# Editing a nanobody against competence protein TfoX

The target is the bacterial competence protein TfoX: MRAGRKEDSYRDFVLDQLRFLGGIGCRSMFGGYGLYLGADFFGILHAGRLYFKTDEKTREKYRIRGMAPFAPSEKQVLKAYYEVPGEIVEDDELLASWAREAATCRGRGKVPSREKG

The starting binder is a 126-residue nanobody: QVQLQESGGGLVQAGGSLRLSCAASGGSISRYDIAWFRQAPGKAREFAAGISLALGLADYEDSVKGRFTISRDNAKNTMYLQMNSLKPEDTAVYYCAAQNPSNPGDFYDPKTWAYWGKGTQVTVSS

In silico complex, binder last:
Amino acid sequence: MRAGRKEDSYRDFVLDQLRFLGGIGCRSMFGGYGLYLGADFFGILHAGRLYFKTDEKTREKYRIRGMAPFAPSEKQVLKAYYEVPGEIVEDDELLASWAREAATCRGRGKVPSREKG
Amino acid sequence: QVQLQESGGGLVQAGGSLRLSCAASGGSISRYDIAWFRQAPGKAREFAAGISLALGLADYEDSVKGRFTISRDNAKNTMYLQMNSLKPEDTAVYYCAAQNPSNPGDFYDPKTWAYWGKGTQVTVSS
Repeated sequence: MRAGRKEDSYRDFVLDQLRFLGGIGCRSMFGGYGLYLGADFFGILHAGRLYFKTDEKTREKYRIRGMAPFAPSEKQVLKAYYEVPGEIVEDDELLASWAREAATCRGRGKVPSREKG
Repeated sequence: QVQLQESGGGLVQAGGSLRLSCAASGGSISRYDIAWFRQAPGKAREFAAGISLALGLADYEDSVKGRFTISRDNAKNTMYLQMNSLKPEDTAVYYCAAQNPSNPGDFYDPKTWAYWGKGTQVTVSS
């Protein structure tokens, strides 16, 4: 159930890239990690990949870069969460900007309306 | 304060099935992470299954994966654990639990969960 050593290394890398955001929480779950900014869940680290929460307004920039939604299994796809492009992950200022945006998105488990996420 | 009450436990033969229910009151389970933990005789309380509210995904302890299914019905304010292909080692007191999804604690650690039912006994005979 807990993440392996490779996920721990990537987790450490991503947290370092986000080091200037205050209030980052990292929670072990689902064979990976959930990421919080204060009370707001914004991201998933799973299997060496980073996914951010999206909503109707923010999702397109992920899609036009060819990013796929988070699919933890063949039968489960979380359309509110998209893989963060590698060029964004590698740029700490852009990554922080996208993370803050993700933390403001409405989606599953934060606000009762799935229509907005 | 959400309050939780399990039901549906009992005695069942190996290979059989049971469905546990956990009714919530005083708060809506739609606002929480939810889980089932179990405690076998002489053992610590251990994670069995859980649903992250943020992700809407279920996770399972390895020994029950493929046999147990956690679910919830927000309209009935109730969570469930469907237990199939039961084995004697599944004998335990089963507890439902709920947690504020913004809590940064380990999802699998019973000490990080705030709200608990009183437990229901499941006994699997060979």

Residues are numbered sequentially along each chain, without an antibody numbering scheme. Every structure and outcome here is computed by a model, with nothing measured.

## The site

The site spans several target strands and their neighboring loops. The nanobody's CDR2 lies against a hydrophobic patch that includes target F30, F41 and L78. CDR3 runs along target residues 27 to 31, hydrogen bonding to their backbone. Binder D33 and D106 form salt bridges with target R27 and R2, respectively.

Each round makes one edit to the working design, the best so far, and is judged against it.

## Round 1: N103->L

Problem: Is N103->L in CDR3 bad news for binding?

Solution: Neither good nor bad, the model predicts. Both side chains only graze target R27, so there seems little to gain here, although binder S102 loses contact with target A39. We keep N103.

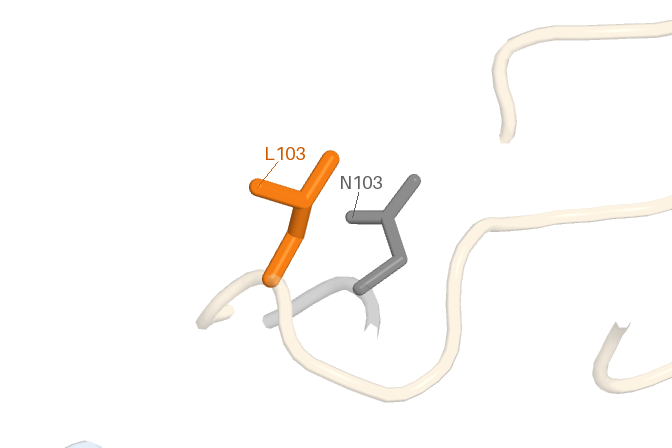
N103->L, with no target residue near enough to draw; close-ups show the old side chain in gray, the new in orange and target residues in blue. Only one of the repeated predictions is pictured each time, with dashes for its possible hydrogen bonds; some don't hold up in repeat predictions, and the text doesn't count them.

## Round 2: D59->L

Problem: Is binding impaired by D59->L in CDR2?

Solution: Yes, predicted binding is weaker. Aspartate rests against target F30 and hydrogen bonds to its backbone. Leucine's side chain cannot make that bond, and the model no longer places the binder with confidence. D59 stays.

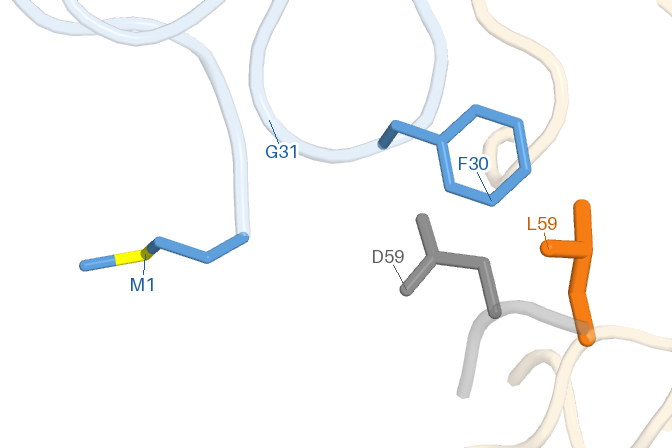
D59->L beside target M1, F30 and G31.

## Round 3: L57->A

Problem: Does L57->A in CDR2 leave binding intact?

Solution: Yes, and it is predicted to improve it. Leucine touches target F30, P72, Q76 and L78, while alanine keeps only F30 and L78. Binder S102 also loses target A39. Fewer contacts do not explain a gain, though a smaller side chain may let the loop settle more comfortably. A57 enters the working design.

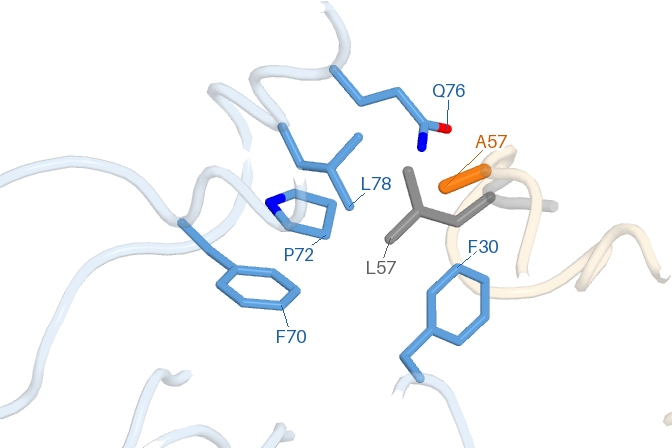
L57->A among target F30, F70, P72, Q76 and L78.

## Round 4: D59->S

Problem: Is D59->S bad news for the binder?

Solution: Yes, binding is expected to weaken, and the pose becomes uncertain. Serine is polar, but it is shorter than aspartate and uncharged, so it may be unable to reproduce the bond to target F30's backbone. We keep D59.

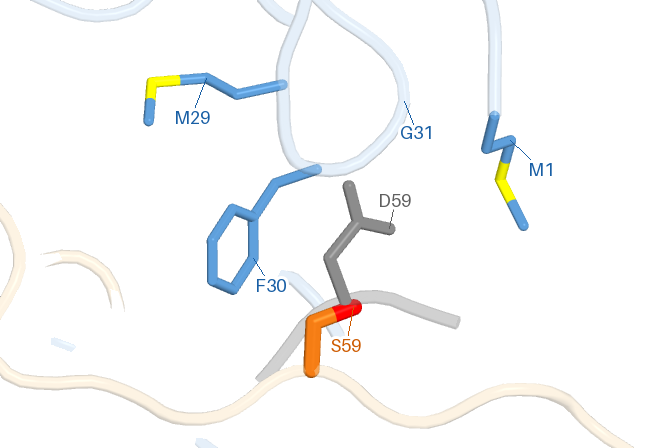
D59->S near target M1, M29, F30 and G31.

## Round 5: Y108->P

Problem: Does binding suffer from Y108->P in CDR3?

Solution: Yes, severely, in the prediction. Tyrosine lies against target M1, R2, S28 and M29 and hydrogen bonds to the backbone of M1, F30 and G31. Proline has neither the reach nor the hydroxyl, and no reliable pose emerges. Y108 stays.

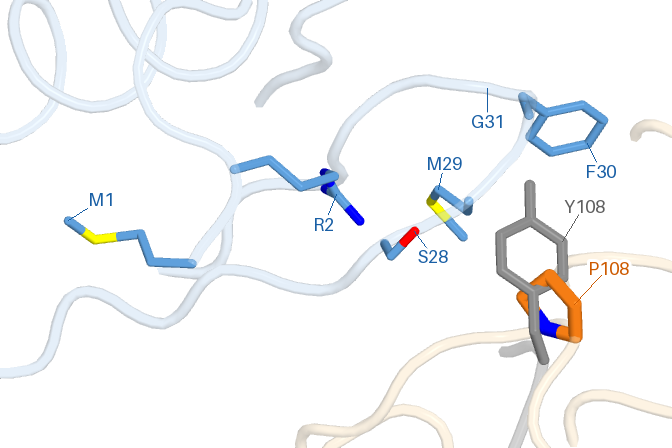
Y108->P with target M1, R2 and S28 through G31.

## Round 6: Y108->M

Problem: Does Y108->M leave binding intact?

Solution: No, computed binding falls sharply, and the binder's placement is again in doubt. Methionine is long and hydrophobic, without proline's backbone restriction. That suggests the loss comes from removing tyrosine's ring and its hydrogen bonds to the target backbone. We discard the edit.

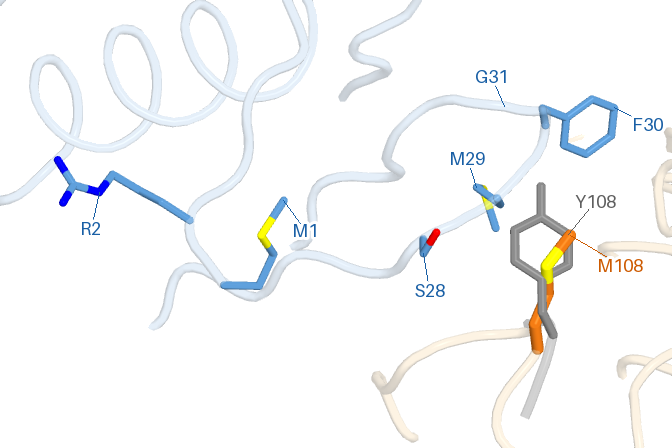
Y108->M with target M1, R2 and S28 through G31.

## Round 7: R31->Y

Problem: Does R31->Y in CDR1 spell trouble for binding?

Solution: No, the prediction is about the same. Arginine only brushes target E115, and tyrosine finds no lasting partner, so this position looks peripheral. Binder Y108 loses its bond to target M1's backbone at no apparent cost. We keep R31.

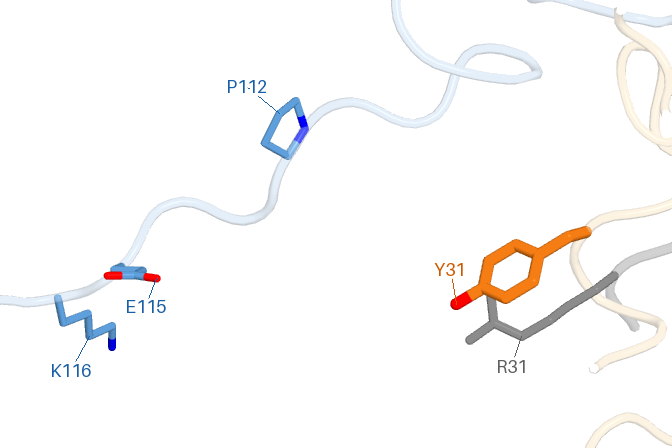
R31->Y near target P112, E115 and K116.

## Round 8: P101->V

Problem: Is binding impaired by P101->V in CDR3?

Solution: No, it is predicted to hold steady. Proline makes glancing contact with target Y36 and V111, and valine with Y36 alone. Either small nonpolar side chain appears to serve, and P101 stays.

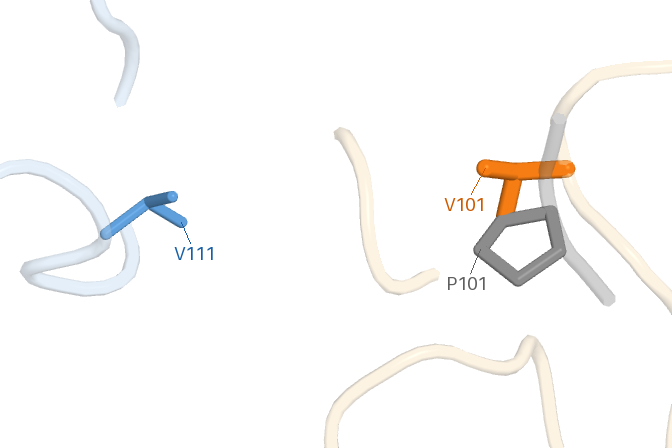
P101->V beside target V111.

## Round 9: D59->G

Problem: Does binding survive D59->G intact?

Solution: No, the model predicts a large loss and cannot settle on a pose. Glycine removes the side chain that packs and hydrogen bonds at target F30, and it may loosen the binder's backbone too. We keep D59.

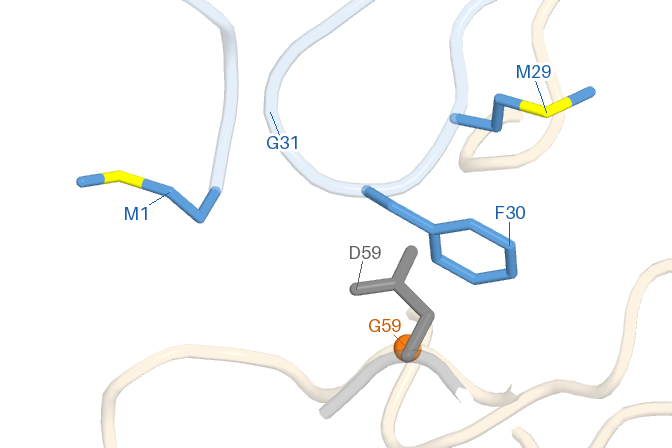
D59->G near target M1, M29, F30 and G31.

## Round 10: G27->T

Problem: Is G27->T in the binder's CDR1 bad news?

Solution: It is neither good nor bad for predicted binding. Neither residue keeps up any contact with the target, which probably explains the indifference. The working design is unchanged.

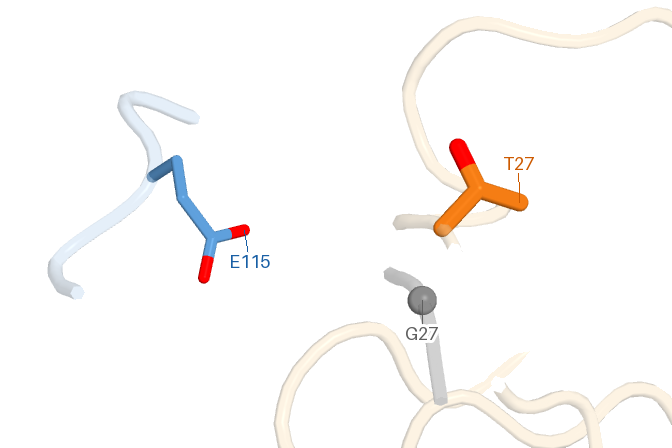
Binder edit G27->T with target E115.

## Round 11: D59->V

Problem: Is binding weakened by D59->V?

Solution: Yes, greatly, according to the model, which offers no dependable pose. Valine's side chain cannot hydrogen bond to target F30's backbone. With leucine, serine and glycine also faring worse, the likely requirement is aspartate's combination of reach and polarity. D59 stays.

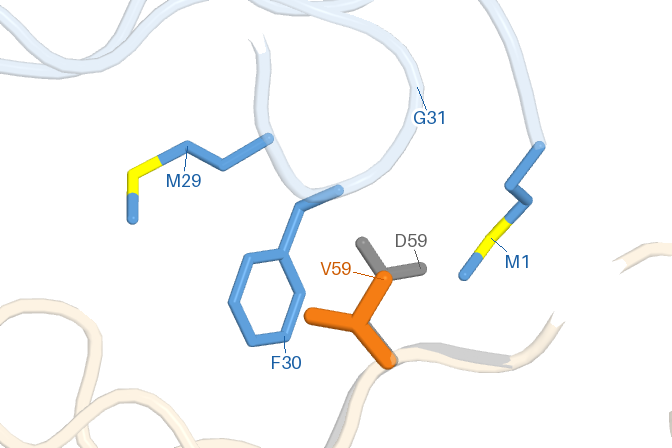
D59->V, laid onto the earlier design's pose, with target M1, M29, F30 and G31.

## Round 12: A54->N

Problem: Does A54->N in CDR2 leave binding intact?

Solution: Yes, and predicted binding improves greatly. Like alanine, asparagine packs against target F41 and makes a backbone hydrogen bond to Y81, but the backbone bond with target G109 disappears. Elsewhere, binder P101 gains a backbone bond to target Y36, and binder F107 gains contact with target F30.

The local contacts do not account for the gain, so the benefit may lie in how the loops sit together. We carry N54 forward alongside A57.

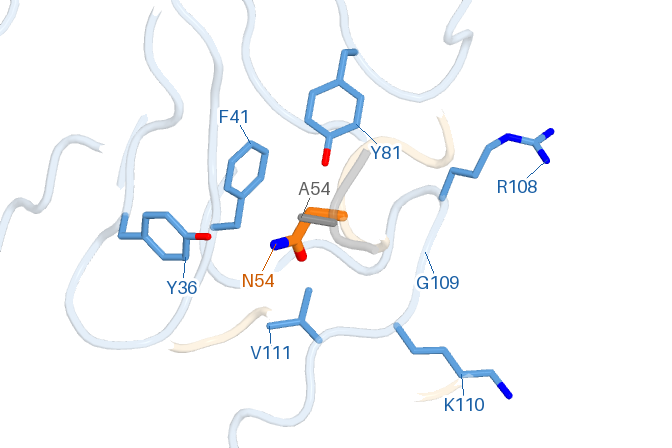
A54->N among target Y36, F41, Y81 and R108 through V111.

## Round 13: D33->E

Problem: Is D33->E in CDR1 bad news for binding?

Solution: Yes, the model expects weaker binding. Both acids form the salt bridge with target R27. Binder N54 gains a hydrogen bond to target Y36, while binder F107 loses contact with target F30. Glutamate's extra carbon may preserve the charge pairing at the expense of nearby fit. We keep D33.

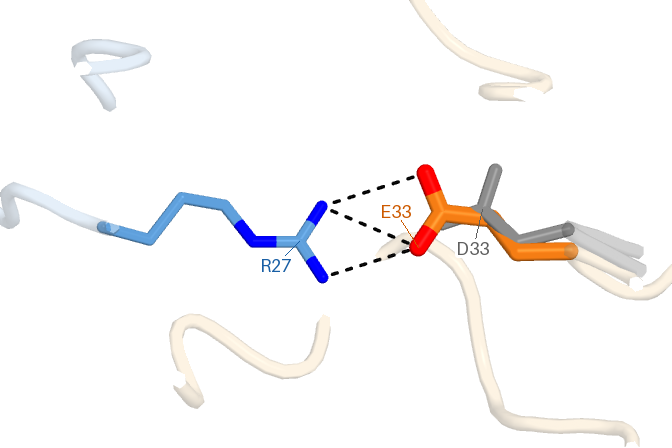
D33->E beside target R27.

## Round 14: N103->T

Problem: Is binding impaired by N103->T?

Solution: Yes, it is predicted to drop. Both residues just skim target R27 and Y36, but binder P104 loses its packing against Y36 while binder D106 picks up target S28. Leucine was tolerated on an earlier design, so threonine's branching next to the backbone may be disturbing the loop. N103 stays.

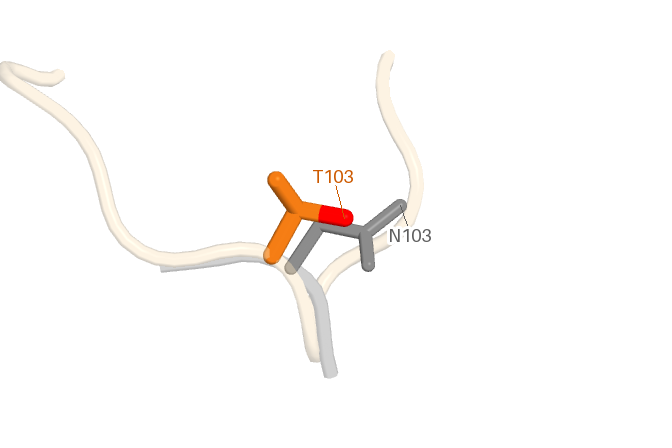
N103->T, with no target residue close enough to draw.

## Round 15: Y108->P

Problem: With N54 now in place, does Y108->P leave binding intact?

Solution: No, the predicted loss is again large, with no trustworthy pose. Here tyrosine packs against target M1, S28 and M29 and bonds to the backbone of F30 and G31. The gain in CDR2 apparently cannot make up for its removal, so Y108 stays.

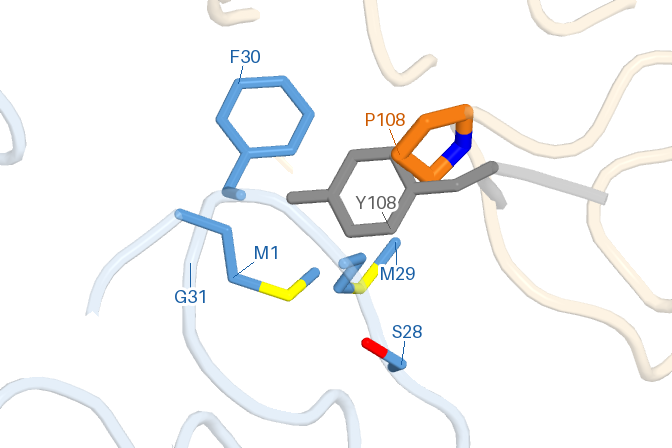
Y108->P with target M1 and S28 through G31.

## Round 16: Y108->R

Problem: Is Y108->R bad news for the binder?

Solution: Yes, modelled binding is weaker. Arginine holds none of tyrosine's contacts, and the binder shifts, bringing its L55 against target I44. Length and hydrogen bond donors seem insufficient without tyrosine's shape. We keep Y108.

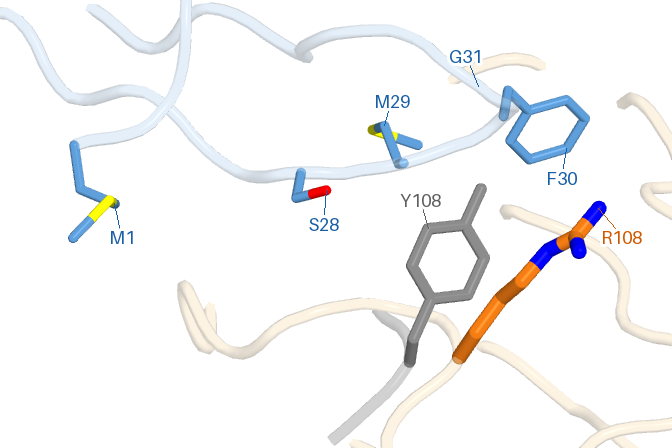
Y108->R with target M1 and S28 through G31.

## Round 17: P104->Y

Problem: Is binding impaired by P104->Y in CDR3?

Solution: Not at all; it is predicted to be much stronger. Proline touches only target Y36. Tyrosine packs against both Y36 and G25 and hydrogen bonds to the backbone of G38. Glycines leave the target backbone exposed, which plausibly suits a flat ring tipped with a hydroxyl.

The pose also shifts. Binder L55 gains target I44 and F70, and binder N103 gains a backbone bond to target R27, while binder F107 and Y108 give up packing against target R27 and S28, respectively. Y104 joins the working design.

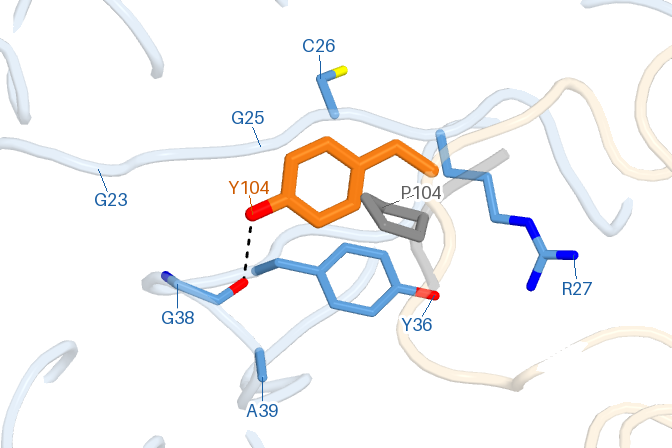
P104->Y among target G25, R27, Y36, G38 and A39.

## Round 18: S52->V

Problem: Does S52->V in CDR2 leave binding intact?

Solution: No, predicted binding falls steeply. Serine touches target F30, and valine adds M29, but the pose moves. Binder N54 loses its backbone bond to target Y81, and binder L55 loses target M29 and F70, although binder Y108 regains target S28. The bulkier side chain probably pushes CDR2 out of place. We keep S52.

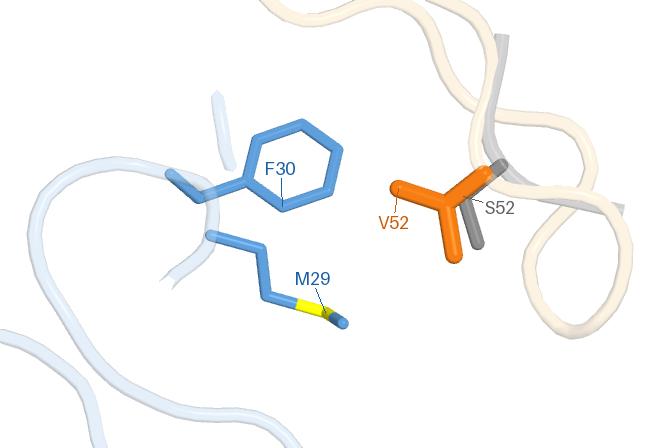
S52->V beside target M29 and F30.

## The resulting design

The best design carries A54->N + L57->A + P104->Y. It is predicted to bind far better than the start, with a confidently modelled interface.

Its sequence is: QVQLQESGGGLVQAGGSLRLSCAASGGSISRYDIAWFRQAPGKAREFAAGISLNLGAADYEDSVKGRFTISRDNAKNTMYLQMNSLKPEDTAVYYCAAQNPSNYGDFYDPKTWAYWGKGTQVTVSS

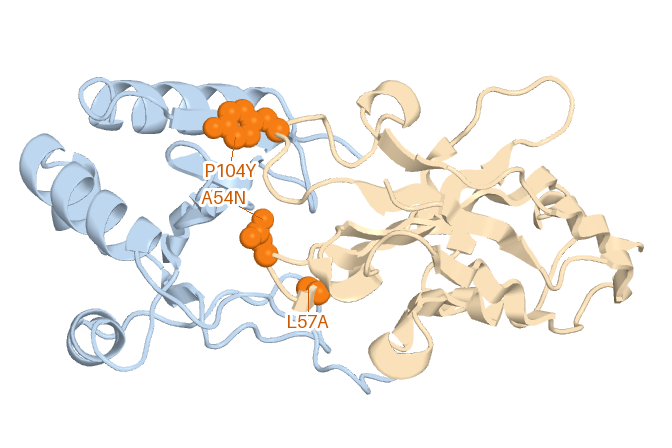
The whole final complex, with the target in pale blue, the binder in pale orange and the changed side chains as orange spheres.

## What this target wants

In CDR3, the predictions favor tyrosines at binder positions 104 and 108, each pairing ring packing with hydrogen bonding to the target backbone. Y104 covers target G25 and Y36 and reaches G38. Y108 lies on target M1 and M29 and reaches F30 and G31.

In CDR2, they favor small residues at 52 and 57 beside target F30, asparagine at 54 by target F41 and Y81, and aspartate at 59. Aspartate is also preferred to glutamate at binder position 33, opposite target R27. Binder L55 fills the hydrophobic patch, F107 lies along target S28 to F30, and D106 pairs with target R2, though these three are never edited.

The predictions argue against replacing binder D59 or Y108, adding bulk at 52 or 57, or placing threonine at 103. The edits tried at binder positions 27, 31 and 101 make little computed difference.